Target, glutathione S-transferase from a jawed vertebrate: MSGKVVLYYFNGRGKMESIRWLLAVAGVEFEEVHLTTKEQFKKLVDDGALLFHQVPLVEMDGMKLVQTKAILNYIAGKYNLYGKDIKERLMIDMYSEGARDIMDMIMILPFTPADQKQSQLDKIQGKAKERTLPAYEKALAHSQYLVGTQLSCADVHLLEVTLMLEEVLPTILSTFPKIQEFQKRMKAIPAISKFLQPGSQRKSPPDEVYVKTVMNVLSHLFK

Starting binder, a 63-residue minibinder: RRFRDDDDDDDDEYRERLAKRYGRYLIARYVEGKPPDPLAGLSEEEKIDIFEAFIDMLYRSFL

Structure prediction before any mutation:
Amino acid sequence: MSGKVVLYYFNGRGKMESIRWLLAVAGVEFEEVHLTTKEQFKKLVDDGALLFHQVPLVEMDGMKLVQTKAILNYIAGKYNLYGKDIKERLMIDMYSEGARDIMDMIMILPFTPADQKQSQLDKIQGKAKERTLPAYEKALAHSQYLVGTQLSCADVHLLEVTLMLEEVLPTILSTFPKIQEFQKRMKAIPAISKFLQPGSQRKSPPDEVYVKTVMNVLSHLFK
Amino acid sequence: RRFRDDDDDDDDEYRERLAKRYGRYLIARYVEGKPPDPLAGLSEEEKIDIFEAFIDMLYRSFL
């Protein structure tokens, strides 16, 4: 029980992907139950597994965990990725929420109407280039990590979001050399190098199959 | 992000109908394989509103 971690989500990124990243960096093995039907979701609700009738759901340490931020904070705290004191934890949270803001803007792209996708990309680029990435660049100017002297979940989230940004805006990092150096350092970490290899549990960018799966599982909400 | 005032049920119902309209469009297109209903009767602002209502509902129900 205590050693088994099970993720309940779609076979895709969404809000679960940051949890997959953090577990992988922590060296924690996990299994996945991929939801493909509304009956699977209804069963989780009927069994009382979903505190708020929402996924992500993580079974870990004999508990059924919900709410992405709560789950990430638990894992970060458990595996020494959440700073040494309350001040470091505050800074980690500040940087993590900045990354989450960008990831959330990217996450909706597969659902975005075709004639609005470029506008959404322009908004992502504007916020990332003008506000978010400069803050990380400044933090990394004289430090190997965003906070303190050791790896934290903020660093994991920064790597995740900057890779996501490059997928949708390939030249976005060209004016941020400290972030580029940071990515190289993070990619050299063995657990991260392994997670980035083909065949790992890291999910591909979302596609039409992902949209179909999400809408199929949730079809009852839109009828 | 957005919190709900208990006295705003009519606005909530309107946004719910918008979210469901966009959700049904996505279901027809990606799940059922039907030609999508065009959103051509909607202005650009209405298209933005319907998508935002859908995203709000999606997050409230799943994420």
């Amino acid at each position: 029980m205590s050693g088994k971690v099970v993720l309940y989500y779609f076979n895709g990124r969404g809000k679960m992907e940051s949890i997959r990243w953090l577990l992988a960096v922590a060296g924690v093995e996990f299994e996945e139950v991929h939801l493909t039907t509304k009956e699977q979701f209804k069963k989780l609700v009927d069994d009382g597994a979903l505190l708020f009738h929402q996924v992500p759901l993580v079974e870990m340490d004999g508990m059924k965990l919900v709410q992405t931020k709560a789950i990430l904070n638990y894992i970060a705290g458990k595996y020494n990725l959440y700073g040494k004191d309350i001040k470091e934890r505050l800074m980690i949270d500040m940087y993590s929420e900045g990354a989450r803001d960008i990831m959330d803007m990217i996450m909706i792209l597969p659902f975005t109407p075709a004639d609005q996708k470029q506008s959404q990309l322009d908004k992502i680029q504007g916020k990332a280039k003008e506000r978010t990435l400069p803050a990380y660049e400044k933090a990394l100017a004289h430090s190997q990590y965003l906070v303190g002297t050791q790896l934290s979940c903020a660093d994991v989230h920064l790597l995740e979001v900057t890779l996501m940004l490059e997928e949708v805006l390939p030249t976005i990092l060209s004016t941020f050399p400290k972030i580029q150096e940071f990515q190289k350092r993070m990619k050299a970490i063995p657990a991260i190098s392994k997670f980035l290899q083909p065949g790992s549990q890291r999910k591909s960018p979302p596609d039409e199959v992902y949209v179909k799966t999400v809408m199929n599982v949730l079809s009852h909400l839109f009828k | 992000r957005r919190f709900r005032d208990d006295d705003d049920d009519d606005d909530d119902e309107y946004r719910e109908r918008l979210a469901k309209r966009y959700g049904r469009y996505l279901i027809a297109r990606y799940v059922e394989g039907k030609p999508p209903d065009p959103l051509a009767g909607l202005s650009e602002e209405e298209k933005i509103d319907i998508f935002e209502a859908f995203i709000d509902m999606l997050y409230r129900s799943f994420l």

The site includes a helical stretch of the target from Glu208 to Phe222, a patch around Ile108, Phe111 and Pro113, and a loop containing Gln54 and Val55. The binder meets it with two helices and a short tail. All structures and outcomes here are computed, not measured. Each step makes replacements in the parent sequence, the best binder so far.

Is this binder improved by aspartate in place of Glu45 and leucine in place of Arg60, both in the second helix?

Result: It appears not; predicted binding hardly changes. Position 45 has no steady contact either way. Arg60 makes a backbone hydrogen bond to target Gln54, which leucine only brushes, so that bond seems dispensable here.

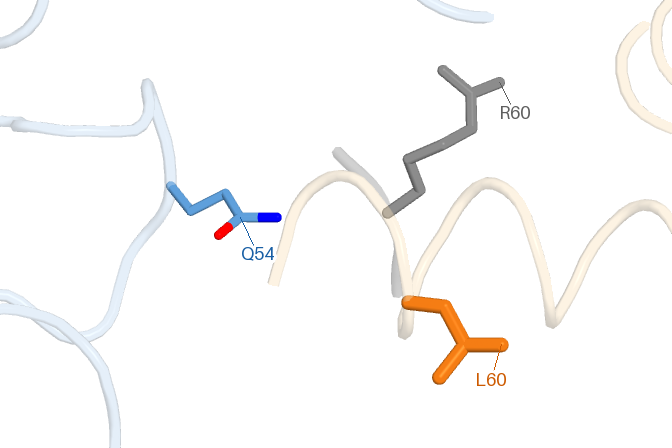
Leucine in place of Arg60 beside target Gln54, with the old side chain gray, the new one orange and the target blue. The close-ups each come from a single predicted structure, whose polar contacts are dashed; the text goes by what most predictions agree on, which may be fewer bonds.

Give me a call on arginine in place of Asp12 and glutamate in place of Met57: keep or cut?

Result: Cut; predicted binding worsens. Position 12, in the first helix, stays off the target. Met57, in the second, rests against target Leu221 and Phe222, while glutamate retains only Phe222. An acid may suit that oily surface poorly, though neither replacement is tested alone.

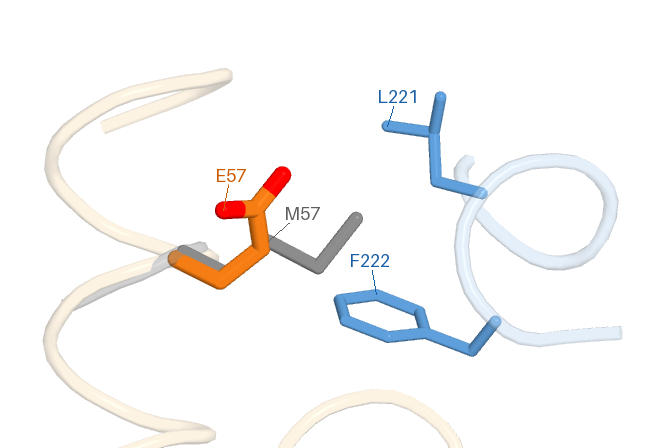
Glutamate in place of Met57, with target Leu221 and Phe222.

Do tyrosines in place of Phe51 and Phe62 make this a better binder?

Result: No, a worse one by prediction. In the second helix, Tyr51 keeps the contacts with target Ile108, Phe111, Thr112 and Pro113 and adds hydrogen bonds. In the tail, Tyr62 loses target Phe41 and Leu218. Burying a hydroxyl means shedding water, a cost the new bonds may not repay.

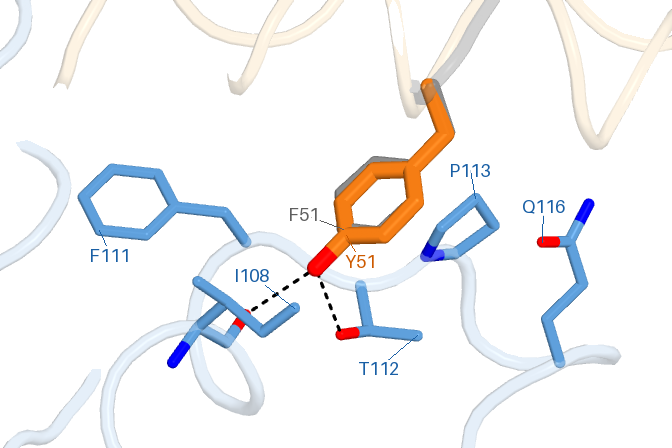
Tyrosine in place of Phe51, with target Ile108, Phe111, Thr112 and Pro113.

Is a variant with histidines in place of Tyr22 and Phe54, glutamate in place of Leu26 and tyrosine in place of Arg60 an improvement or a regression?

Result: A large predicted regression, with no reliable bound arrangement. In the parent sequence, first-helix Tyr22 hydrogen-bonds to the backbone of target Phe111, Leu26 touches target Met215, and second-helix Phe54 spans target Phe111, Met215 and Phe222. Making this greasy center more polar is a plausible cause.

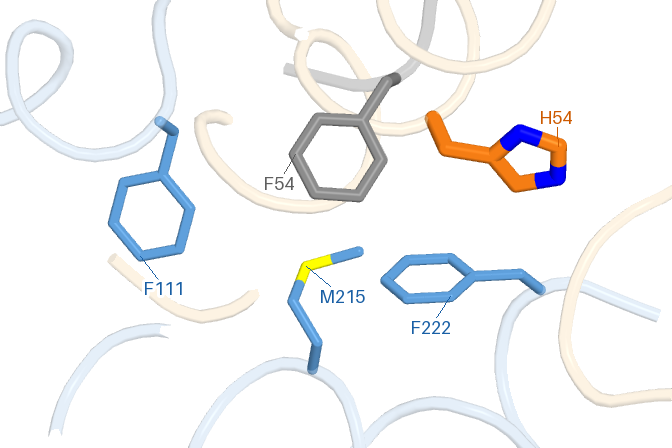
Histidine in place of Phe54, with target Phe111, Met215 and Phe222.

Is the binder improved by methionine in place of Leu26, leucine in place of Ile48, histidine in place of Phe51 and tyrosine in place of Leu63?

Result: It appears not; predicted binding worsens. Met26 adds target Phe111, Tyr63 gains backbone bonds to target Val55 and Thr68, and position 48 contributes little either way. But His51, smaller and more polar, gives up target Ile108 and Phe111, and binder Phe62 loses target Leu221. Those losses may outweigh the gains.

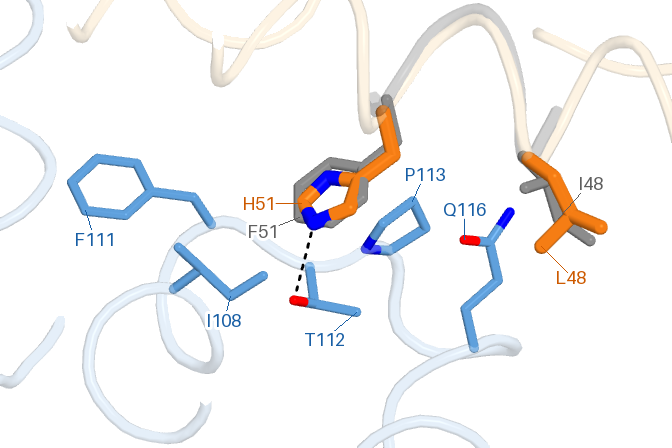
Histidine in place of Phe51 and leucine in place of Ile48, with target Ile108, Phe111 and Gln116.

Keep or cut methionine in place of Val31, tryptophan in place of Tyr59, glutamine in place of Ser61 and valine in place of Phe62?

Result: Cut; predicted binding falls sharply. Met31 preserves the old contacts, Trp59 adds target Asp104, and Gln61 gains target Val55, Leu218 and Leu221. Val62 picks up target Phe10 but loses Phe41, Leu221 and the backbone bond to Val55. Valine may be too small, but the contacts do not explain so large a drop.

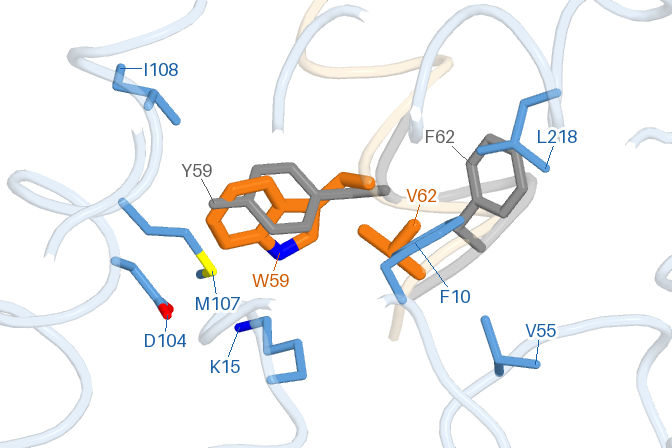
Valine in place of Phe62 and tryptophan in place of Tyr59, with target Phe10, Asp104 and Leu218.

Do histidine in place of Tyr22, arginine in place of Gly23, tyrosine in place of Phe54 and glutamine in place of Phe62 make a better binder?

Result: No, a far worse one by prediction, and its placement is uncertain. Gly23 lies close to target Met215 and Phe222, where arginine may not fit. The other replacements add polarity at hydrophobic contacts, so blame cannot be assigned.

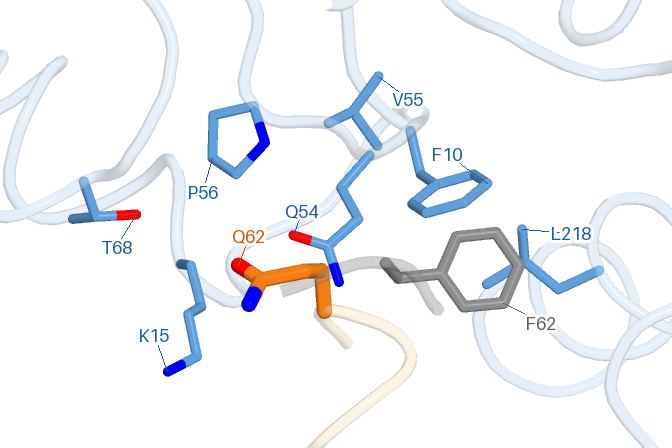
Glutamine in place of Phe62, with target Phe10, Val55 and Leu218.

Is the variant with tryptophan in place of Phe54 and arginine in place of Tyr59 an improvement or a regression?

Result: A severe predicted regression, again without a trustworthy complex. Tryptophan may crowd the space among target Phe111, Met215 and Phe222. Arginine removes a ring that lies against target Lys15, Met107 and Ile108, but this step cannot separate the effects.

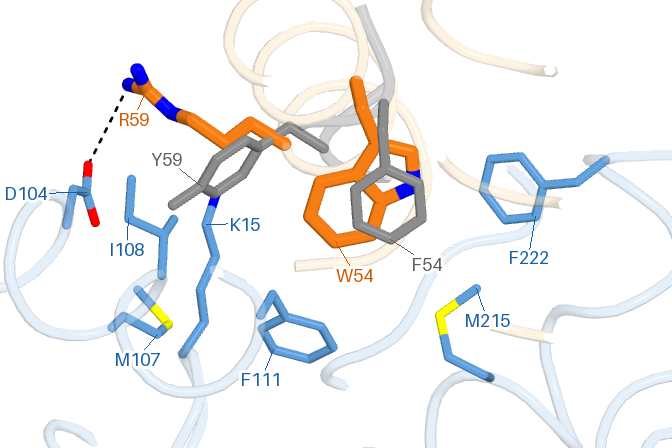
Tryptophan in place of Phe54 and arginine in place of Tyr59, with target Lys15, Phe111 and Phe222.

Is the binder improved by aspartate in place of Glu46, leucine in place of Arg60, isoleucine in place of Phe62 and histidine in place of Leu63?

Result: It appears so; predicted binding improves, and all four are carried forward. Position 46 stays out of contact. Leu60 now meets target Leu221, and Ile62 settles against target Phe10, Lys15 and Leu218. Where Leu63 only grazes the target, His63 hydrogen-bonds to its Gln67 and, through the backbone, to Val55 and Thr68. Binder Ser61 also pairs with target Val55. A better-seated tail probably explains the gain.

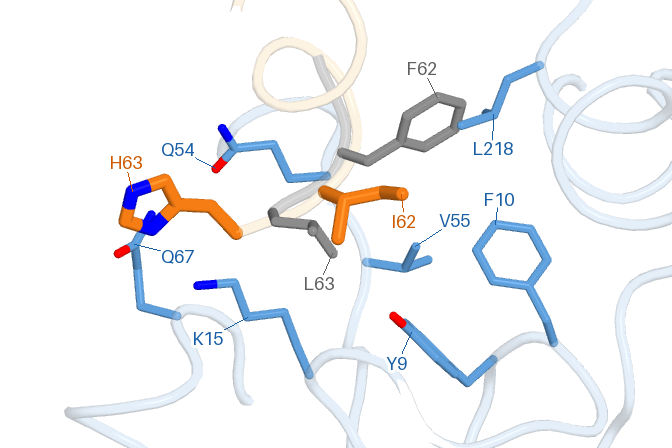
Isoleucine in place of Phe62 and histidine in place of Leu63, with target Phe10, Val55, Gln67 and Leu218.

What is your call on phenylalanine in place of Met57 and tyrosine in place of Leu60: keep or cut?

Result: Cut; predicted binding weakens. Both old side chains touch target Leu221, and neither ring does. Phe57 retains target Phe222, while Tyr60 only skims the loop around target Gln54. Leaving Leu221 uncovered may be the cost.

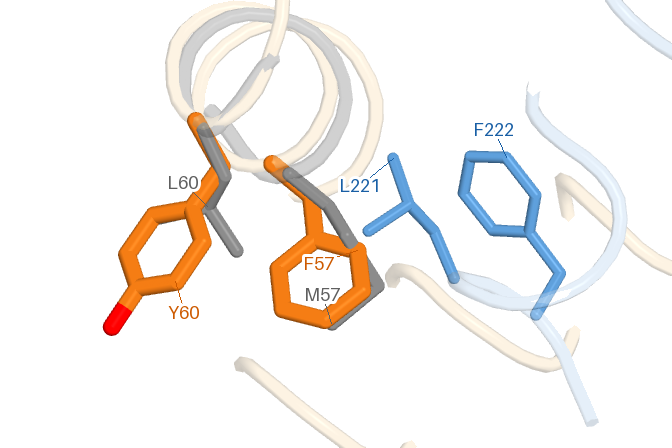
Tyrosine in place of Leu60 and phenylalanine in place of Met57, with target Leu221 and Phe222.

Do glycines in place of Ala19 and Ser61, asparagine in place of Val31 and arginine in place of Tyr59 make a better binder?

Result: Yes, by prediction they do, and all join the parent sequence. Position 19 remains marginal. Asn31, ending the first helix, trades nonpolar contacts for a hydrogen bond to target Asn216. Arg59 and Gly61 shed side-chain contacts but keep their backbone bonds to target Gln54 and Val55, while binder Met57 loses target Leu221. The contacts do not clearly explain the gain. Since Arg59 is tolerated here, suspicion for the earlier collapse shifts toward Trp54.

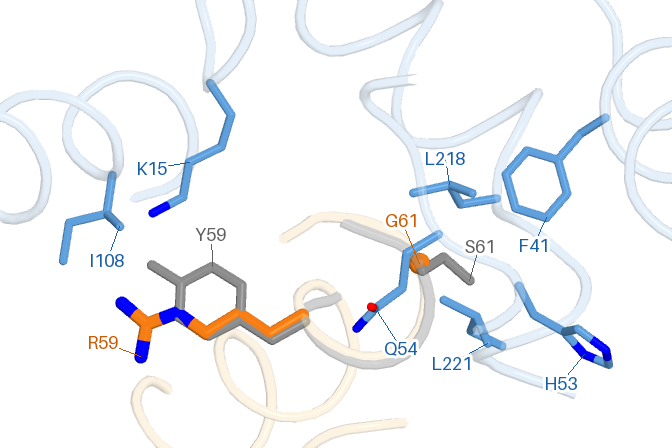
Glycine in place of Ser61 and arginine in place of Tyr59, with target Lys15, Gln54 and Leu218.

Is the variant with aspartate in place of Glu45 and arginine in place of Met57 an improvement or a regression?

Result: Neither; it is predicted to perform on par, and the parent sequence stays. Position 45 again touches nothing steadily. Arg57 keeps target Phe222 and hydrogen-bonds to the backbone of target Leu221. Its long, flexible stem can apparently stand in for methionine.

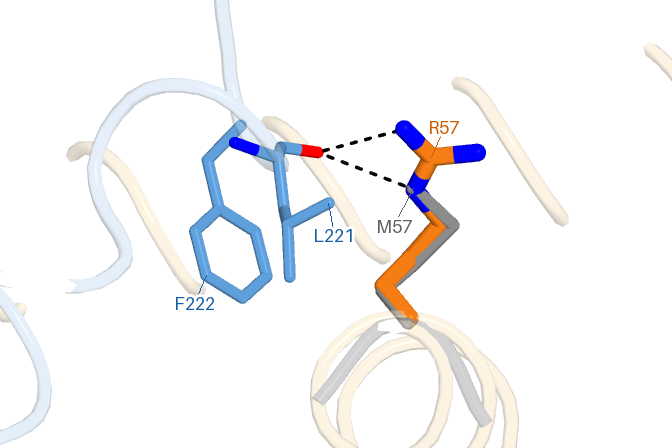
Arginine in place of Met57, with target Leu221 and Phe222.

Is the binder improved by asparagine in place of Arg24, glutamate in place of Leu58, phenylalanine in place of Leu60 and alanine in place of Ile62?

Result: It appears not; predicted binding is much worse. Asn24 keeps only the hydrogen bond to target Phe222. Glu58 abandons target Phe111 and Phe222, Phe60 shifts from target Leu221 to Val214, and Ala62 no longer reaches target Tyr9, Phe10, Lys15 or Leu218. Some tail backbone bonds and the salt bridge from binder Lys47 to target Asp115 also vanish. Lost hydrophobic burial is a likely cause.

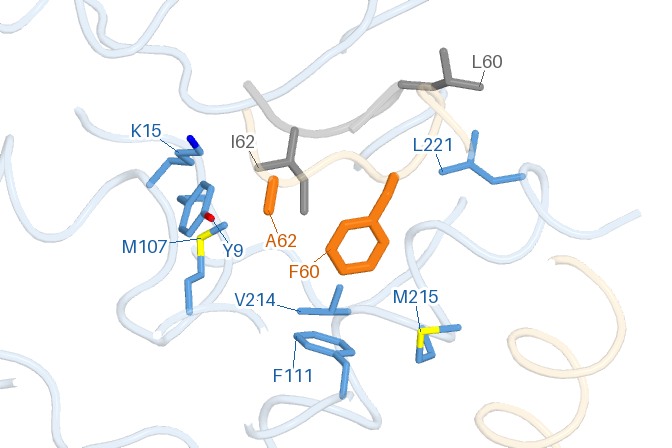
Alanine in place of Ile62 and phenylalanine in place of Leu60, with target Tyr9, Val214 and Leu221.

Keep or cut leucine in place of Arg24, phenylalanine in place of Tyr30, glutamate in place of Leu58 and alanine in place of Ile62?

Result: Cut; predicted binding drops steeply. Phe30 preserves contact with target Glu208, Val211 and Lys212, but Leu24 cannot make arginine's hydrogen bond to target Phe222. Glu58 and Ala62 again lose their predecessors' hydrophobic contacts. Their recurrence implicates the pair, although position 24 also changes both times.

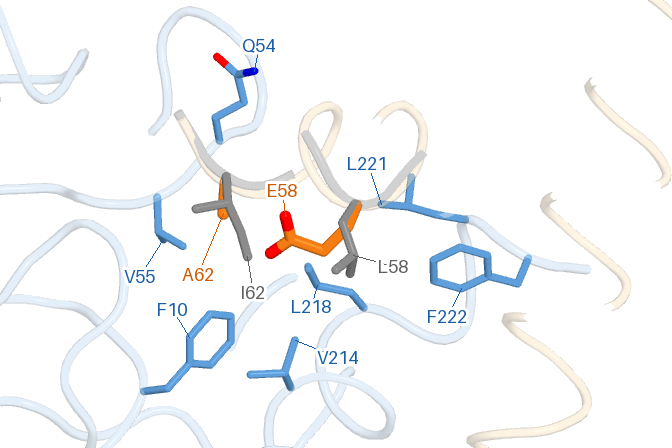
Glutamate in place of Leu58 and alanine in place of Ile62, with target Phe10, Leu218 and Phe222.

Do proline in place of Lys47 and alanine in place of Leu58 make a better binder?

Result: No, a worse one by prediction. Proline forfeits the salt bridge to target Asp115 and may disturb the second helix. Alanine is too short to fill the space between target Phe111 and Phe222. Either could account for the decline.

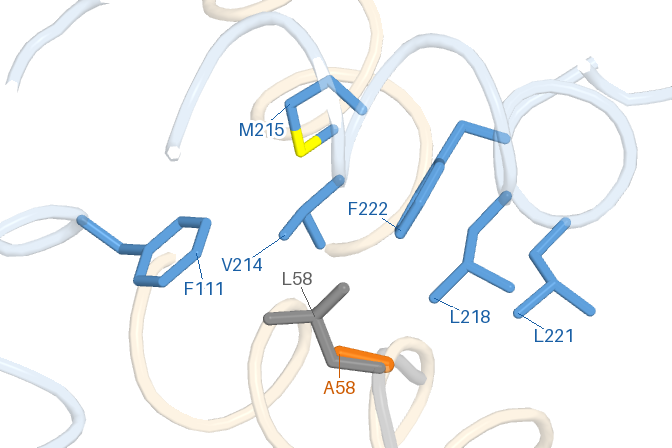
Alanine in place of Leu58, with target Phe111 and Phe222.

Is the variant with glycine in place of Glu32 and alanine in place of Ile48 an improvement or a regression?

Result: A predicted improvement, and both are retained. Position 32, in the connecting loop, has no steady target contact, and position 48 only grazes target Gln116, before and after. The contacts offer no explanation; perhaps glycine eases the turn while alanine favors the helix.

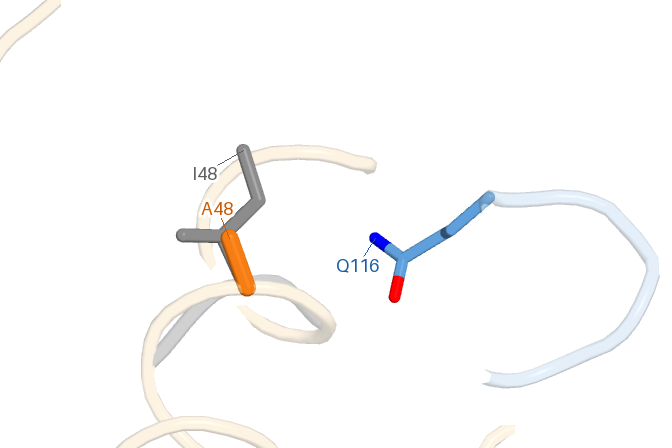
Alanine in place of Ile48, with target Gln116.

Is the binder improved by isoleucine in place of Tyr22, tyrosines in place of Gly23 and Ala48, and tryptophan in place of Tyr30?

Result: It appears not; predicted binding worsens greatly. Ile22 loses the bond to target Phe111, Trp30 loses target Glu208 and Val211, and Tyr48 adds little. Tyr23 gains target Met215, Ser219 and Phe222, but binder Arg24 and Ile27 lose contacts there, suggesting that the ring wedges the first helix away.

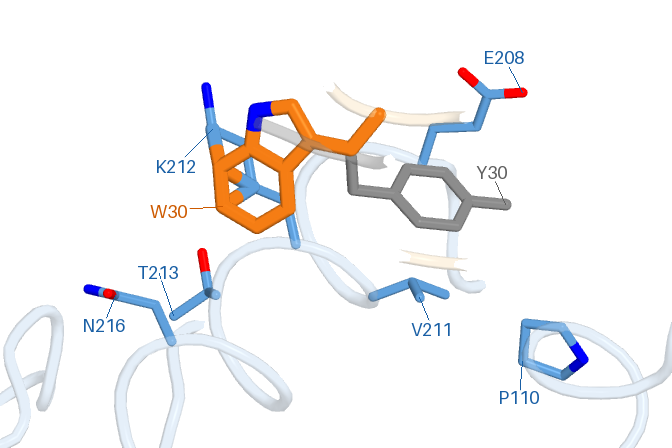
Tryptophan in place of Tyr30, with target Glu208, Val211 and Lys212.

The best design overall is therefore the parent sequence that gained Gly32 and Ala48. It is predicted to bind far better than the start, with a confidently modelled interface.

Final binder: RRFRDDDDDDDDEYRERLGKRYGRYLIARYNGGKPPDPLAGLSEEDKADIFEAFIDMLRLGIH

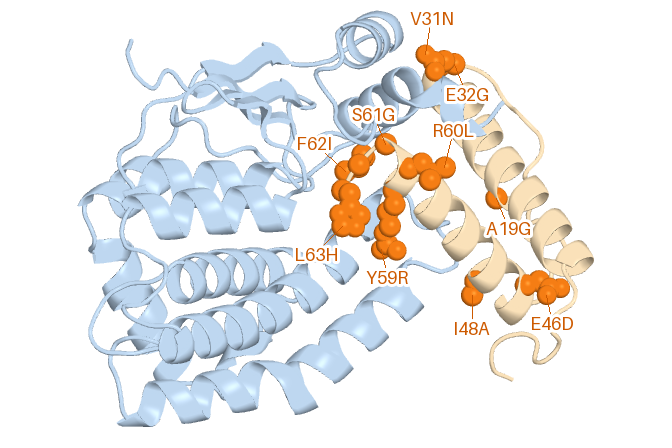
The final complex, with the target pale blue, the binder pale orange and side chains that differ from the start as orange spheres.

What does this target want? Most replacements come in groups, so the lessons are inferences. The predictions favor a closely fitted hydrophobic center: binder Phe51, Phe54 and Leu58 around target Phe111, with Leu26 and Ile27 against target Met215. Around it they favor Tyr22 and Arg24 bonding to the target backbone, Tyr30 along the target helix, Lys47 opposite target Asp115, and a long, flexible side chain at position 57. Toward the tail, they favor Leu60 on target Leu221, a substantial aliphatic side chain such as Ile62 near target Phe10 and Leu218, and backbone pairing with target Val55, with His63 reaching target Gln67.

They disfavor polar replacements at binder positions 51 and 54, extra bulk at 23 and 54, an acid at 58, and shrinking 58 or 62 to alanine. Added contacts alone do not guarantee better predicted binding.